Client: The target is the SelB C-terminal domain-containing protein from Parvimonas, possibly just one domain of it: MIQILKIFNTFNSNKFLIINFEDFNLDMNIEHFKELILYLISNKEVIKLDSGYMLRENYDLAVNIIKDFIIKNGSISVSDARDLLNSNRKSTMELLEFLDKEKITLRKDNERILVK

The starting binder is an antibody Fv: VH: QVQLTESGPGLVAPSQSLSITCTVSGFSLSDVEVHWVRQPPGKGLEWLVVILVNDKKYYNSALKSRLSISKDNSKSQVFLKMNSLQTDDTAMYYCARDNPKSYWGQGTTLTVSS VL: DIELTQSPATLSVTPGDSVSLSCRASQSVGNRLHWYQQKSHESPRLLIKYAFILESGIPSRFSGSGSGTDFTLSINSVETEDFGMYFCQQRYSNVYTFGGGTKLEIK

The two are predicted to dock like this:
Amino acid sequence: MIQILKIFNTFNSNKFLIINFEDFNLDMNIEHFKELILYLISNKEVIKLDSGYMLRENYDLAVNIIKDFIIKNGSISVSDARDLLNSNRKSTMELLEFLDKEKITLRKDNERILVK
Amino acid sequence: QVQLTESGPGLVAPSQSLSITCTVSGFSLSDVEVHWVRQPPGKGLEWLVVILVNDKKYYNSALKSRLSISKDNSKSQVFLKMNSLQTDDTAMYYCARDNPKSYWGQGTTLTVSS
Amino acid sequence: DIELTQSPATLSVTPGDSVSLSCRASQSVGNRLHWYQQKSHESPRLLIKYAFILESGIPSRFSGSGSGTDFTLSINSVETEDFGMYFCQQRYSNVYTFGGGTKLEIK
Repeated sequence: MIQILKIFNTFNSNKFLIINFEDFNLDMNIEHFKELILYLISNKEVIKLDSGYMLRENYDLAVNIIKDFIIKNGSISVSDARDLLNSNRKSTMELLEFLDKEKITLRKDNERILVK
Repeated sequence: QVQLTESGPGLVAPSQSLSITCTVSGFSLSDVEVHWVRQPPGKGLEWLVVILVNDKKYYNSALKSRLSISKDNSKSQVFLKMNSLQTDDTAMYYCARDNPKSYWGQGTTLTVSS
Repeated sequence: DIELTQSPATLSVTPGDSVSLSCRASQSVGNRLHWYQQKSHESPRLLIKYAFILESGIPSRFSGSGSGTDFTLSINSVETEDFGMYFCQQRYSNVYTFGGGTKLEIK
């Protein structure tokens, strides 16, 4: 479907950003978008976060970048993660909070460590 | 355009206090960390202090007892204070932001002299 | 505090030469090591972050390598605008520190 290709292209242009319906500029209403995005989530192509979505492949890559950094440096800050992912503060904080909820990371002062 | 501009007194007598203001534009102080760095004439860079987004502060360990930093997000200003000035505090004082992209002010000169 | 030792203190080269600048930390800083350039009468400019990531707008002749305690900034084919001071900075601890600098000058 041409609309599915546009969705993936928009995700790849915003790789580590958390984006929503408005960012895709699709020729469809929000109810049709919700059906399509639920289909992509059920197929494990997209992951839902609190304020929007990421491509599953890009989320997995971001998680590996964060884990590798923590292994090398002991911990990661929001500023570290934003620089590593070339992202913005809002998307980076939301991603890190999601990793906390998923028991991948744990807050320690202003930084995160890996849950072992 | 992202810009940082330092302003300070220029000349102060020993034992007095320094107050320098960093005025920023093109970004919100609620989104970034701001650093102060100084450079004595003909010498290297000395990091002084950082103020984080959440107002947590880290200080140069040798200067911690004499330094304070604060910010006013509504005025887009960061304030550096240093007490008990001595002649070896003579330097160029910079404010800087390093994230998401690095920007430095052009600096302001402080001379501590009788 | 984590001490950073830069060597050499001065490096005299001809434009077109390739050079390497060393920064050694008194303890491991992981890869939280950054490189700055400062030209005469200018503010410092960030070149390399996290030991090897090039800052946006910095020429690709600059590169960084190393981790832990030993770090290198490399300049492939030095250009006339590259002469000046180079500083490393660690941000591993809560007390950030700069190295003493390396002066890159024309031979």

How does it sit on the target?

Consultant: All structures and outcomes here are computed rather than measured, so real binding may differ. Numbering runs sequentially along each chain. The light-chain loops meet target Phe69 and Asn73, while light-chain Arg32 and Tyr50 both engage target Asp80. The heavy-chain loops gather around target Ser79 and Arg82 and reach target Arg89 and Asn110.

Client: What happens with light-chain tyrosine 50 to asparagine?

Consultant: This CDR-L2 tyrosine lies against target Phe69, Asp80 and Asp83 and hydrogen-bonds to Asp80. The replacement is predicted to destabilize the complex severely. No reliable pose emerges, perhaps because asparagine is too small to cover the ring's footprint.

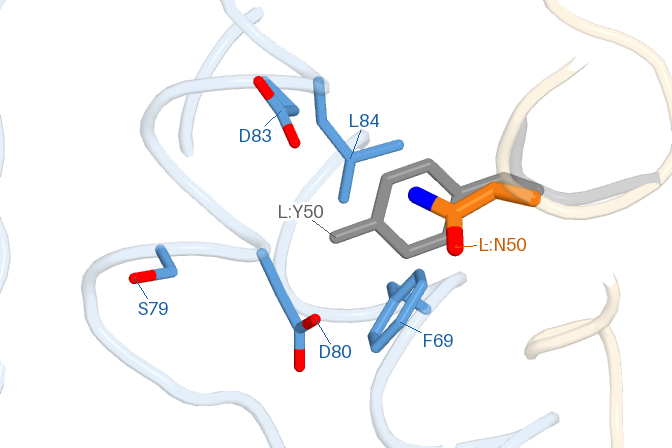
Light-chain tyrosine 50 to asparagine, overlaid on the earlier pose, with the old side chain gray, the new one orange, and target residues including Phe69, Asp80 and Asp83 blue. Throughout, dashed lines are the polar contacts of just the one model drawn; some don't hold up in repeat predictions, and the text doesn't count them.

Client: And heavy-chain valine 32 to tyrosine with asparagine 99 to glycine?

Consultant: Val32 in CDR-H1 has no lasting contact, while Asn99 in CDR-H3 hydrogen-bonds to target Arg82, Asp83 and the Ser79 backbone. The pair is predicted to boost binding and becomes the working design.

Target Arg82 now rests against Tyr32, bonds to the Gly99 backbone and forms a salt bridge with heavy-chain Glu33, and heavy-chain Pro100 meets target Asn86. Heavy-chain Asp31 loses its bond to target Arg82, and light-chain Lys49 its bridge to target Asp83. A better enclosure for the arginine may explain the gain, though neither replacement can be credited alone.

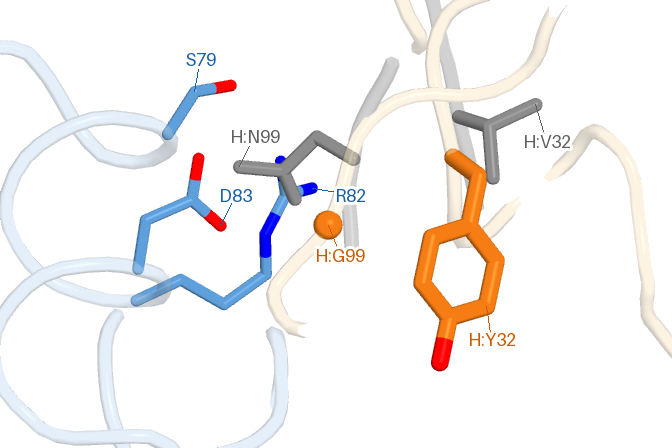
Heavy-chain valine 32 to tyrosine and asparagine 99 to glycine, with target Ser79, Arg82 and Asp83.

Client: What about heavy-chain valine 53 to tyrosine?

Consultant: Val53 in CDR-H2 leans on target Arg89. The variant is level by the score, so valine stays. Tyrosine also reaches target Val78, and heavy-chain Ser30 and Asp31 gain bonds to target Arg89, but these extra contacts bring no evident benefit.

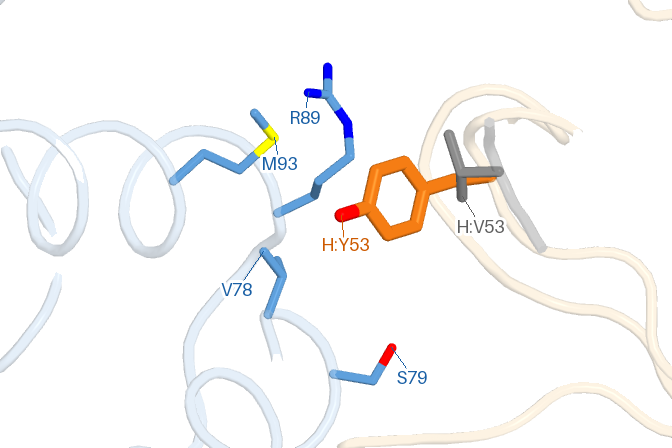
Heavy-chain valine 53 to tyrosine, with target Val78 and Arg89.

Client: Light-chain asparagine 31 to threonine?

Consultant: This CDR-L1 residue hydrogen-bonds to target Asn73 through both backbone and side chain. Threonine is predicted to be helpful and joins the working design. It makes the same bonds, so the contacts don't explain the gain; its branched side chain might steady the loop.

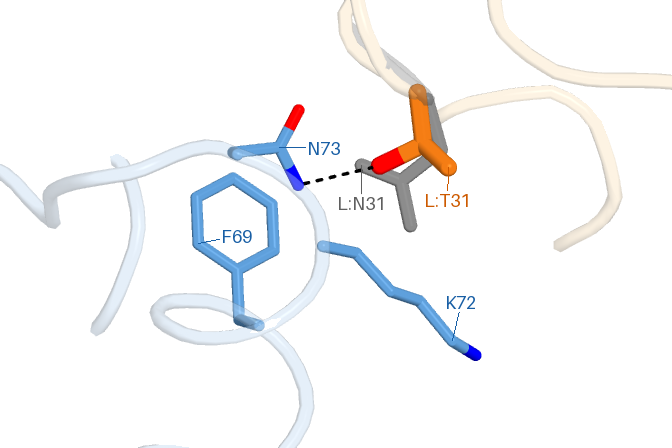
Light-chain asparagine 31 to threonine, with target Phe69, Lys72 and Asn73.

Client: How does light-chain tyrosine 50 to histidine fare?

Consultant: In the working design, the tyrosine covers target Phe69, Asp80 and Leu84 and hydrogen-bonds to Asp80. Histidine is predicted to diminish binding sharply and is dropped. It touches the same residues but loses the hydrogen bond, suggesting that a ring needs the reach of tyrosine's hydroxyl here.

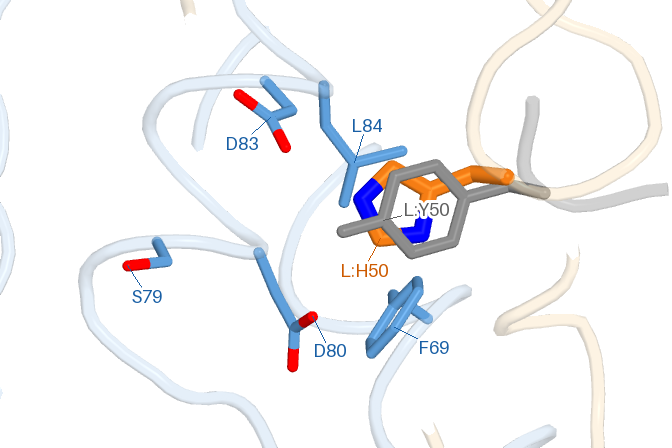
Light-chain tyrosine 50 to histidine, with target Phe69, Asp80 and Leu84.

Client: And light-chain arginine 32 to phenylalanine?

Consultant: The arginine forms salt bridges with target Asp80 and Glu111, bonds to the target's Ser75 backbone and lies against its Phe69. This variant is far inferior by the score, so arginine stays. The antibody adopts a different pose, with Phe32 against target Leu36 and Tyr39. Losing the positive charge that pairs with the acidic patch probably undoes the original fit.

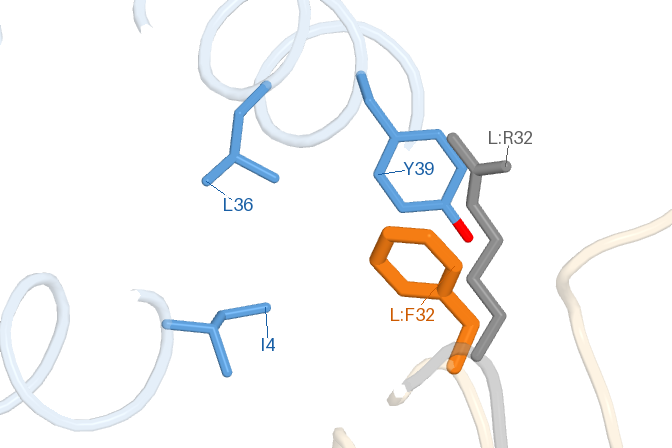
Light-chain arginine 32 to phenylalanine, with the earlier binder overlaid on the new pose near target Leu36 and Tyr39.

Client: What of heavy-chain glycine 99 to serine with light-chain isoleucine 53 to aspartate?

Consultant: The Gly99 backbone bonds to target Arg82, and Ile53 only grazes target Leu84. Together the replacements are predicted to be very harmful, and neither is kept. Ser99 bonds to target Arg82 and Asp83, and light-chain Tyr50 gains a bond to that aspartate, but light-chain Arg32 loses its bridge to target Glu111. Asp53 still grazes the leucine. Serine may strain the loop, or the added negative charge may repel the acidic surface; the variant cannot separate these.

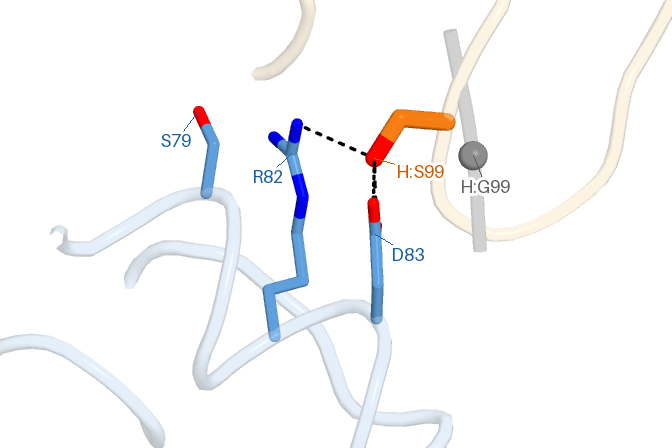
Heavy-chain glycine 99 to serine, with target Ser79, Arg82 and Asp83.

Client: Heavy-chain lysine 56 to aspartate?

Consultant: This CDR-H2 lysine just brushes target Asn110. Reversing its charge is predicted to be harmless, with no gain to carry forward. Aspartate's contact is equally faint, which probably explains the indifference.

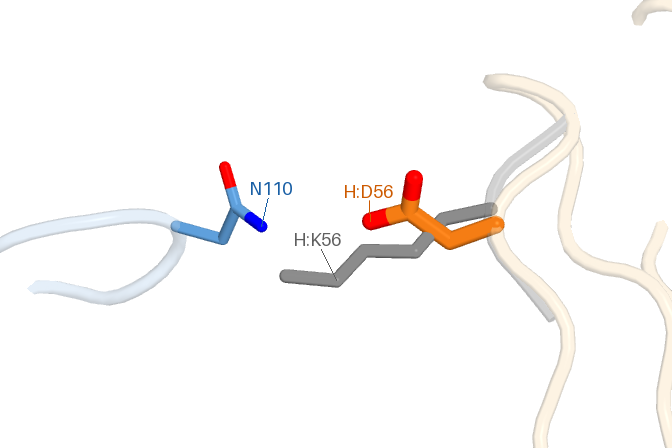
Heavy-chain lysine 56 to aspartate, with target Asn110.

Client: Suppose heavy-chain serine 30 to threonine comes with light-chain glutamate 55 to leucine and tyrosine 92 to lysine?

Consultant: Ser30 skims target Arg89, and the other two have no consistent contact. The combination is predicted to stabilize the complex and becomes the working design.

The new residues touch no more than the old. Elsewhere, light-chain Lys49 gains a hydrogen bond to target Asn86. Heavy-chain Tyr32 regains a contact with target Arg82 that had lapsed, while heavy-chain Gly99 loses its bond there. The benefit may be indirect, perhaps from a more positive light chain facing acidic residues, and no single replacement can claim it.

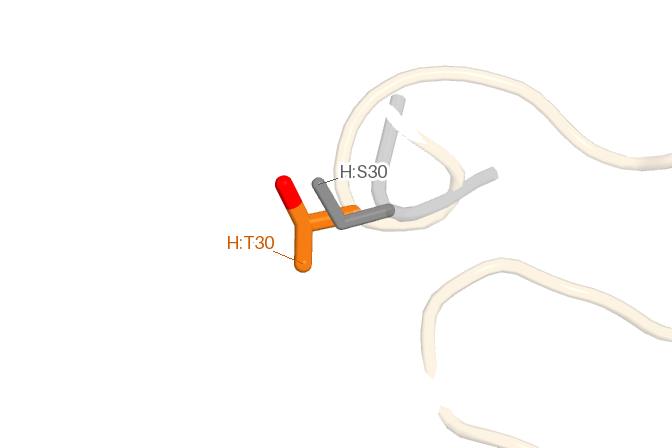
Heavy-chain serine 30 to threonine, with no target residue near enough to draw.

Client: How about heavy-chain glutamate 33 to tyrosine, asparagine 54 to glutamate and lysine 56 to aspartate?

Consultant: Glu33 hydrogen-bonds to target Ser79 and pairs with target Arg82. Asn54 by now has no stable contact, and Lys56 brushes target Asn110. By the score this variant is inferior, and it is set aside. Tyr33 lies against the serine and bonds to it but loses the salt bridge, Glu54 pairs with target Arg89, and Asp56 has no steady partner. The new bridge may be a poor trade for the old, though the cause isn't isolated.

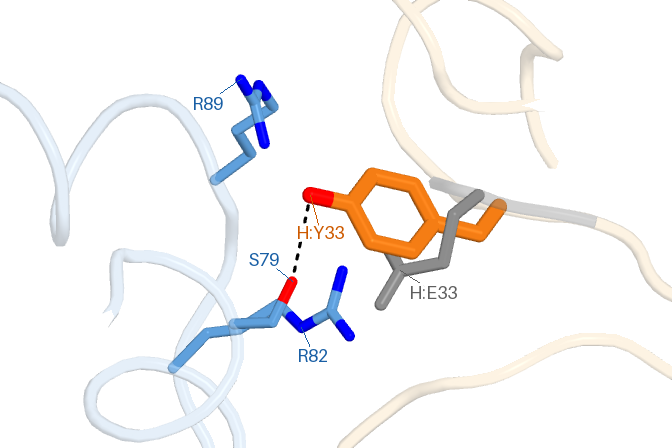
Heavy-chain glutamate 33 to tyrosine, with target Ser79, Arg82 and Arg89.

Client: Light-chain tyrosine 96 to valine?

Consultant: This CDR-L3 tyrosine has no persistent target contact. Predicted binding is essentially unchanged, and the working design stands. Valine makes none either, so the ring seems dispensable.

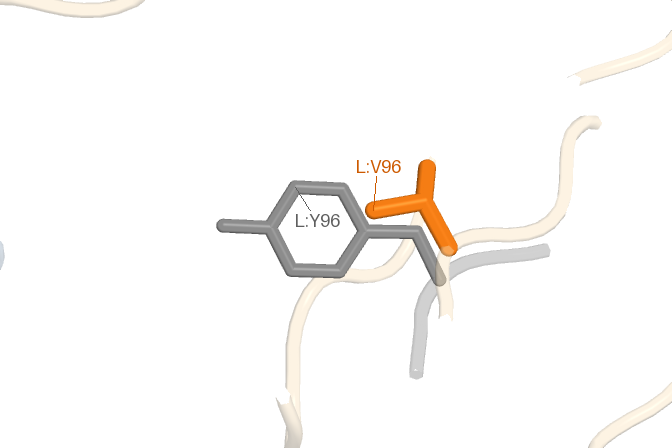
Light-chain tyrosine 96 to valine, with no target residue near enough to draw.

Client: And heavy-chain glutamate 33 to aspartate with lysine 56 to aspartate?

Consultant: Glu33 holds target Ser79 and Arg82, while Lys56 skims target Asn110. The pair is predicted to be harmless but isn't adopted. The shorter Asp33 scarcely reaches the serine, Asp56 loses touch, and heavy-chain Tyr32 comes off target Arg82. Heavy-chain Asp98 now forms a salt bridge with that arginine, which may compensate.

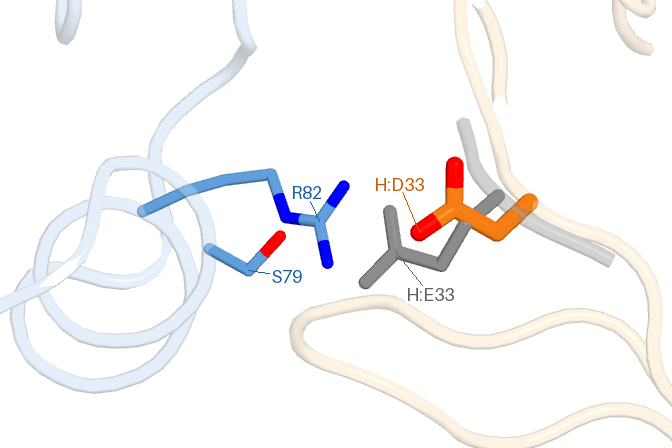
Heavy-chain glutamate 33 to aspartate, with target Ser79 and Arg82.

Client: What about heavy-chain glutamate 33 to tyrosine with light-chain phenylalanine 52 to asparagine and tyrosine 96 to valine?

Consultant: Of these, only Glu33 steadily engages the target, at its Ser79 and Arg82. The variant is neither superior nor inferior by the score, so nothing is carried forward. Tyr33 only grazes target Ser79 and Arg89, and the light-chain pair remains unengaged. Heavy-chain Asp98 again pairs with target Arg82, suggesting that an acidic partner matters more than which residue supplies it.

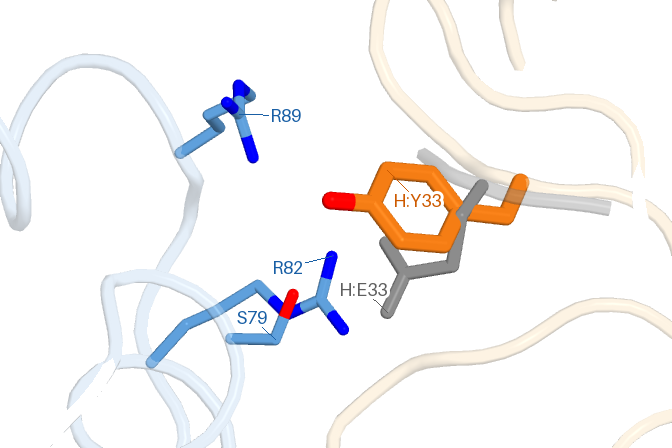
Heavy-chain glutamate 33 to tyrosine, beside target Ser79, Arg82 and Arg89.

Client: Heavy-chain tyrosine 32 to valine, with light-chain threonine 31 to glutamate and asparagine 94 to aspartate?

Consultant: Tyr32 rests on target Arg82, Thr31 bonds to target Asn73, and Asn94 has no regular partner. These replacements are predicted to diminish binding and are discarded. Glu31 keeps the bonds and also lies against target Lys72 and Asn73, Asp94 stays unengaged, and Val32 hardly reaches the arginine. Losing the aromatic cover is a plausible cause, though the added negative charges could contribute.

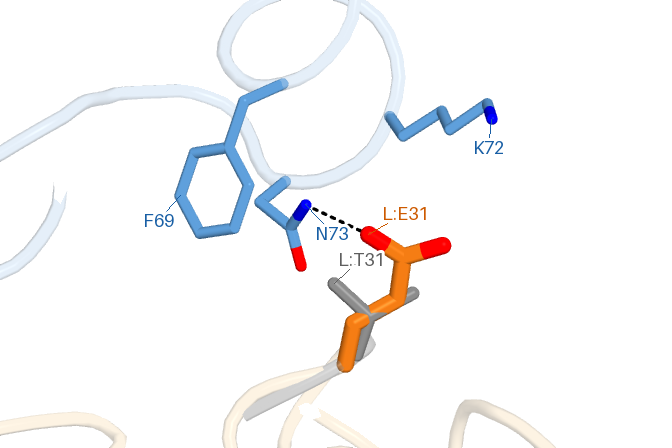
Light-chain threonine 31 to glutamate, with target Phe69, Lys72 and Asn73.

Client: What if heavy-chain lysine 56 to aspartate and light-chain tyrosine 96 to valine come together?

Consultant: The lysine brushes target Asn110, and the tyrosine has no firm contact. The pair is predicted to leave stability about the same and isn't retained. Neither new residue holds the target, consistent with both positions being peripheral.

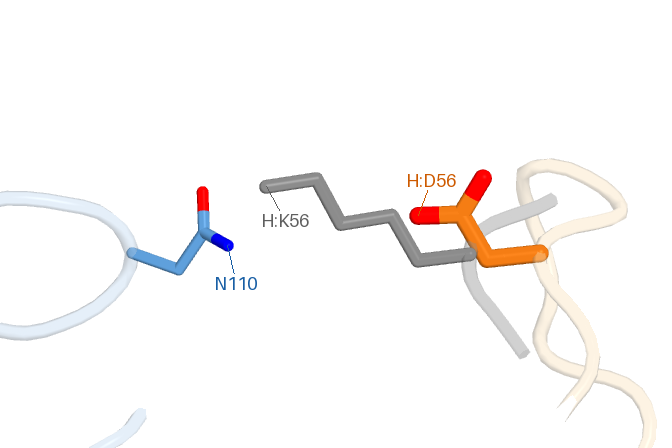
Heavy-chain lysine 56 to aspartate, near target Asn110.

Client: And light-chain threonine 31 to phenylalanine with tyrosine 50 to tryptophan?

Consultant: Thr31 bonds to target Asn73, while Tyr50 covers target Phe69, Asp80 and Leu84 and bonds to the aspartate. The variant is predicted to destabilize the complex greatly and is rejected. Its pose is too uncertain to assign contacts. Both replacements add bulk and remove a bonding hydroxyl, so either could be responsible.

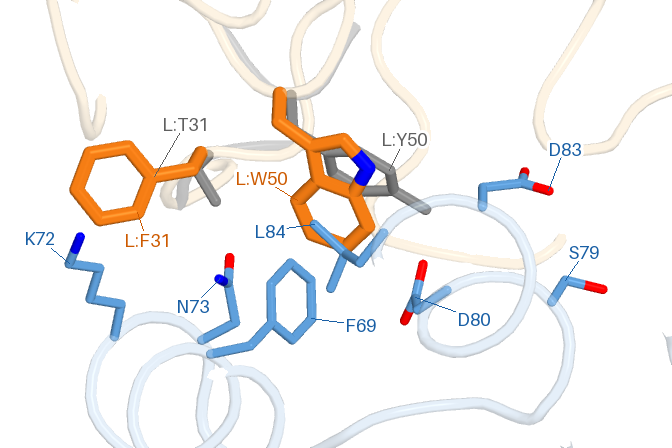
Light-chain threonine 31 to phenylalanine and tyrosine 50 to tryptophan, overlaid on the earlier pose, with target Phe69, Asn73 and Asp80.

Client: Which design is best overall?

Consultant: The one carrying heavy-chain Thr30, Tyr32 and Gly99 with light-chain Thr31, Leu55 and Lys92. It is far superior to the start by the score, and its interface is predicted with confidence.

Its sequence is: VH: QVQLTESGPGLVAPSQSLSITCTVSGFSLTDYEVHWVRQPPGKGLEWLVVILVNDKKYYNSALKSRLSISKDNSKSQVFLKMNSLQTDDTAMYYCARDGPKSYWGQGTTLTVSS VL: DIELTQSPATLSVTPGDSVSLSCRASQSVGTRLHWYQQKSHESPRLLIKYAFILLSGIPSRFSGSGSGTDFTLSINSVETEDFGMYFCQQRKSNVYTFGGGTKLEIK

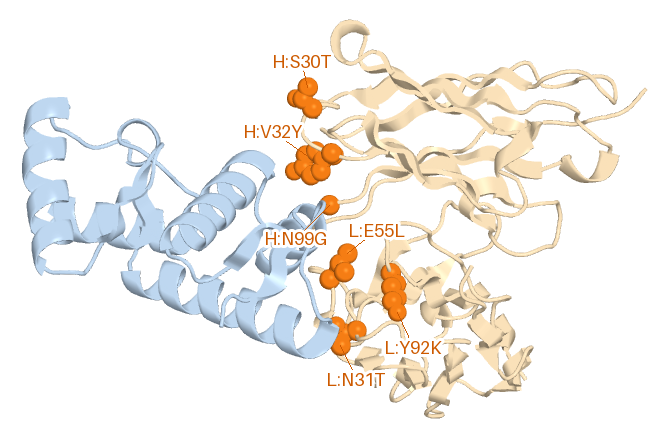
The whole final complex, with the target pale blue, the binder pale orange and side chains that differ from the start as orange spheres.

Client: So what does this target want from a binder?

Consultant: The predictions favor light-chain Arg32 to pair with target Asp80 and Glu111, and light-chain Tyr50 to lay a ring on target Phe69 and Leu84 while bonding to Asp80. Small, polar light-chain Thr31 suits target Asn73, and light-chain Lys49 in the framework bonds to the target's Asn86 and Asp83 backbone.

Around target Arg82, they favor cover from heavy-chain Tyr32 and Pro100, accompanied by heavy-chain Gly99, plus an acidic partner, either heavy-chain Glu33 or apparently Asp98. Heavy-chain Val53 is enough against target Arg89, and heavy-chain position 56 and light-chain position 96 tolerate the replacements tried.

They argue against swapping light-chain Arg32 for a hydrophobic ring, giving up the light-chain Tyr50 hydroxyl, combining heavy-chain Ser99 with light-chain Asp53, or leaving target Arg82 without a salt bridge.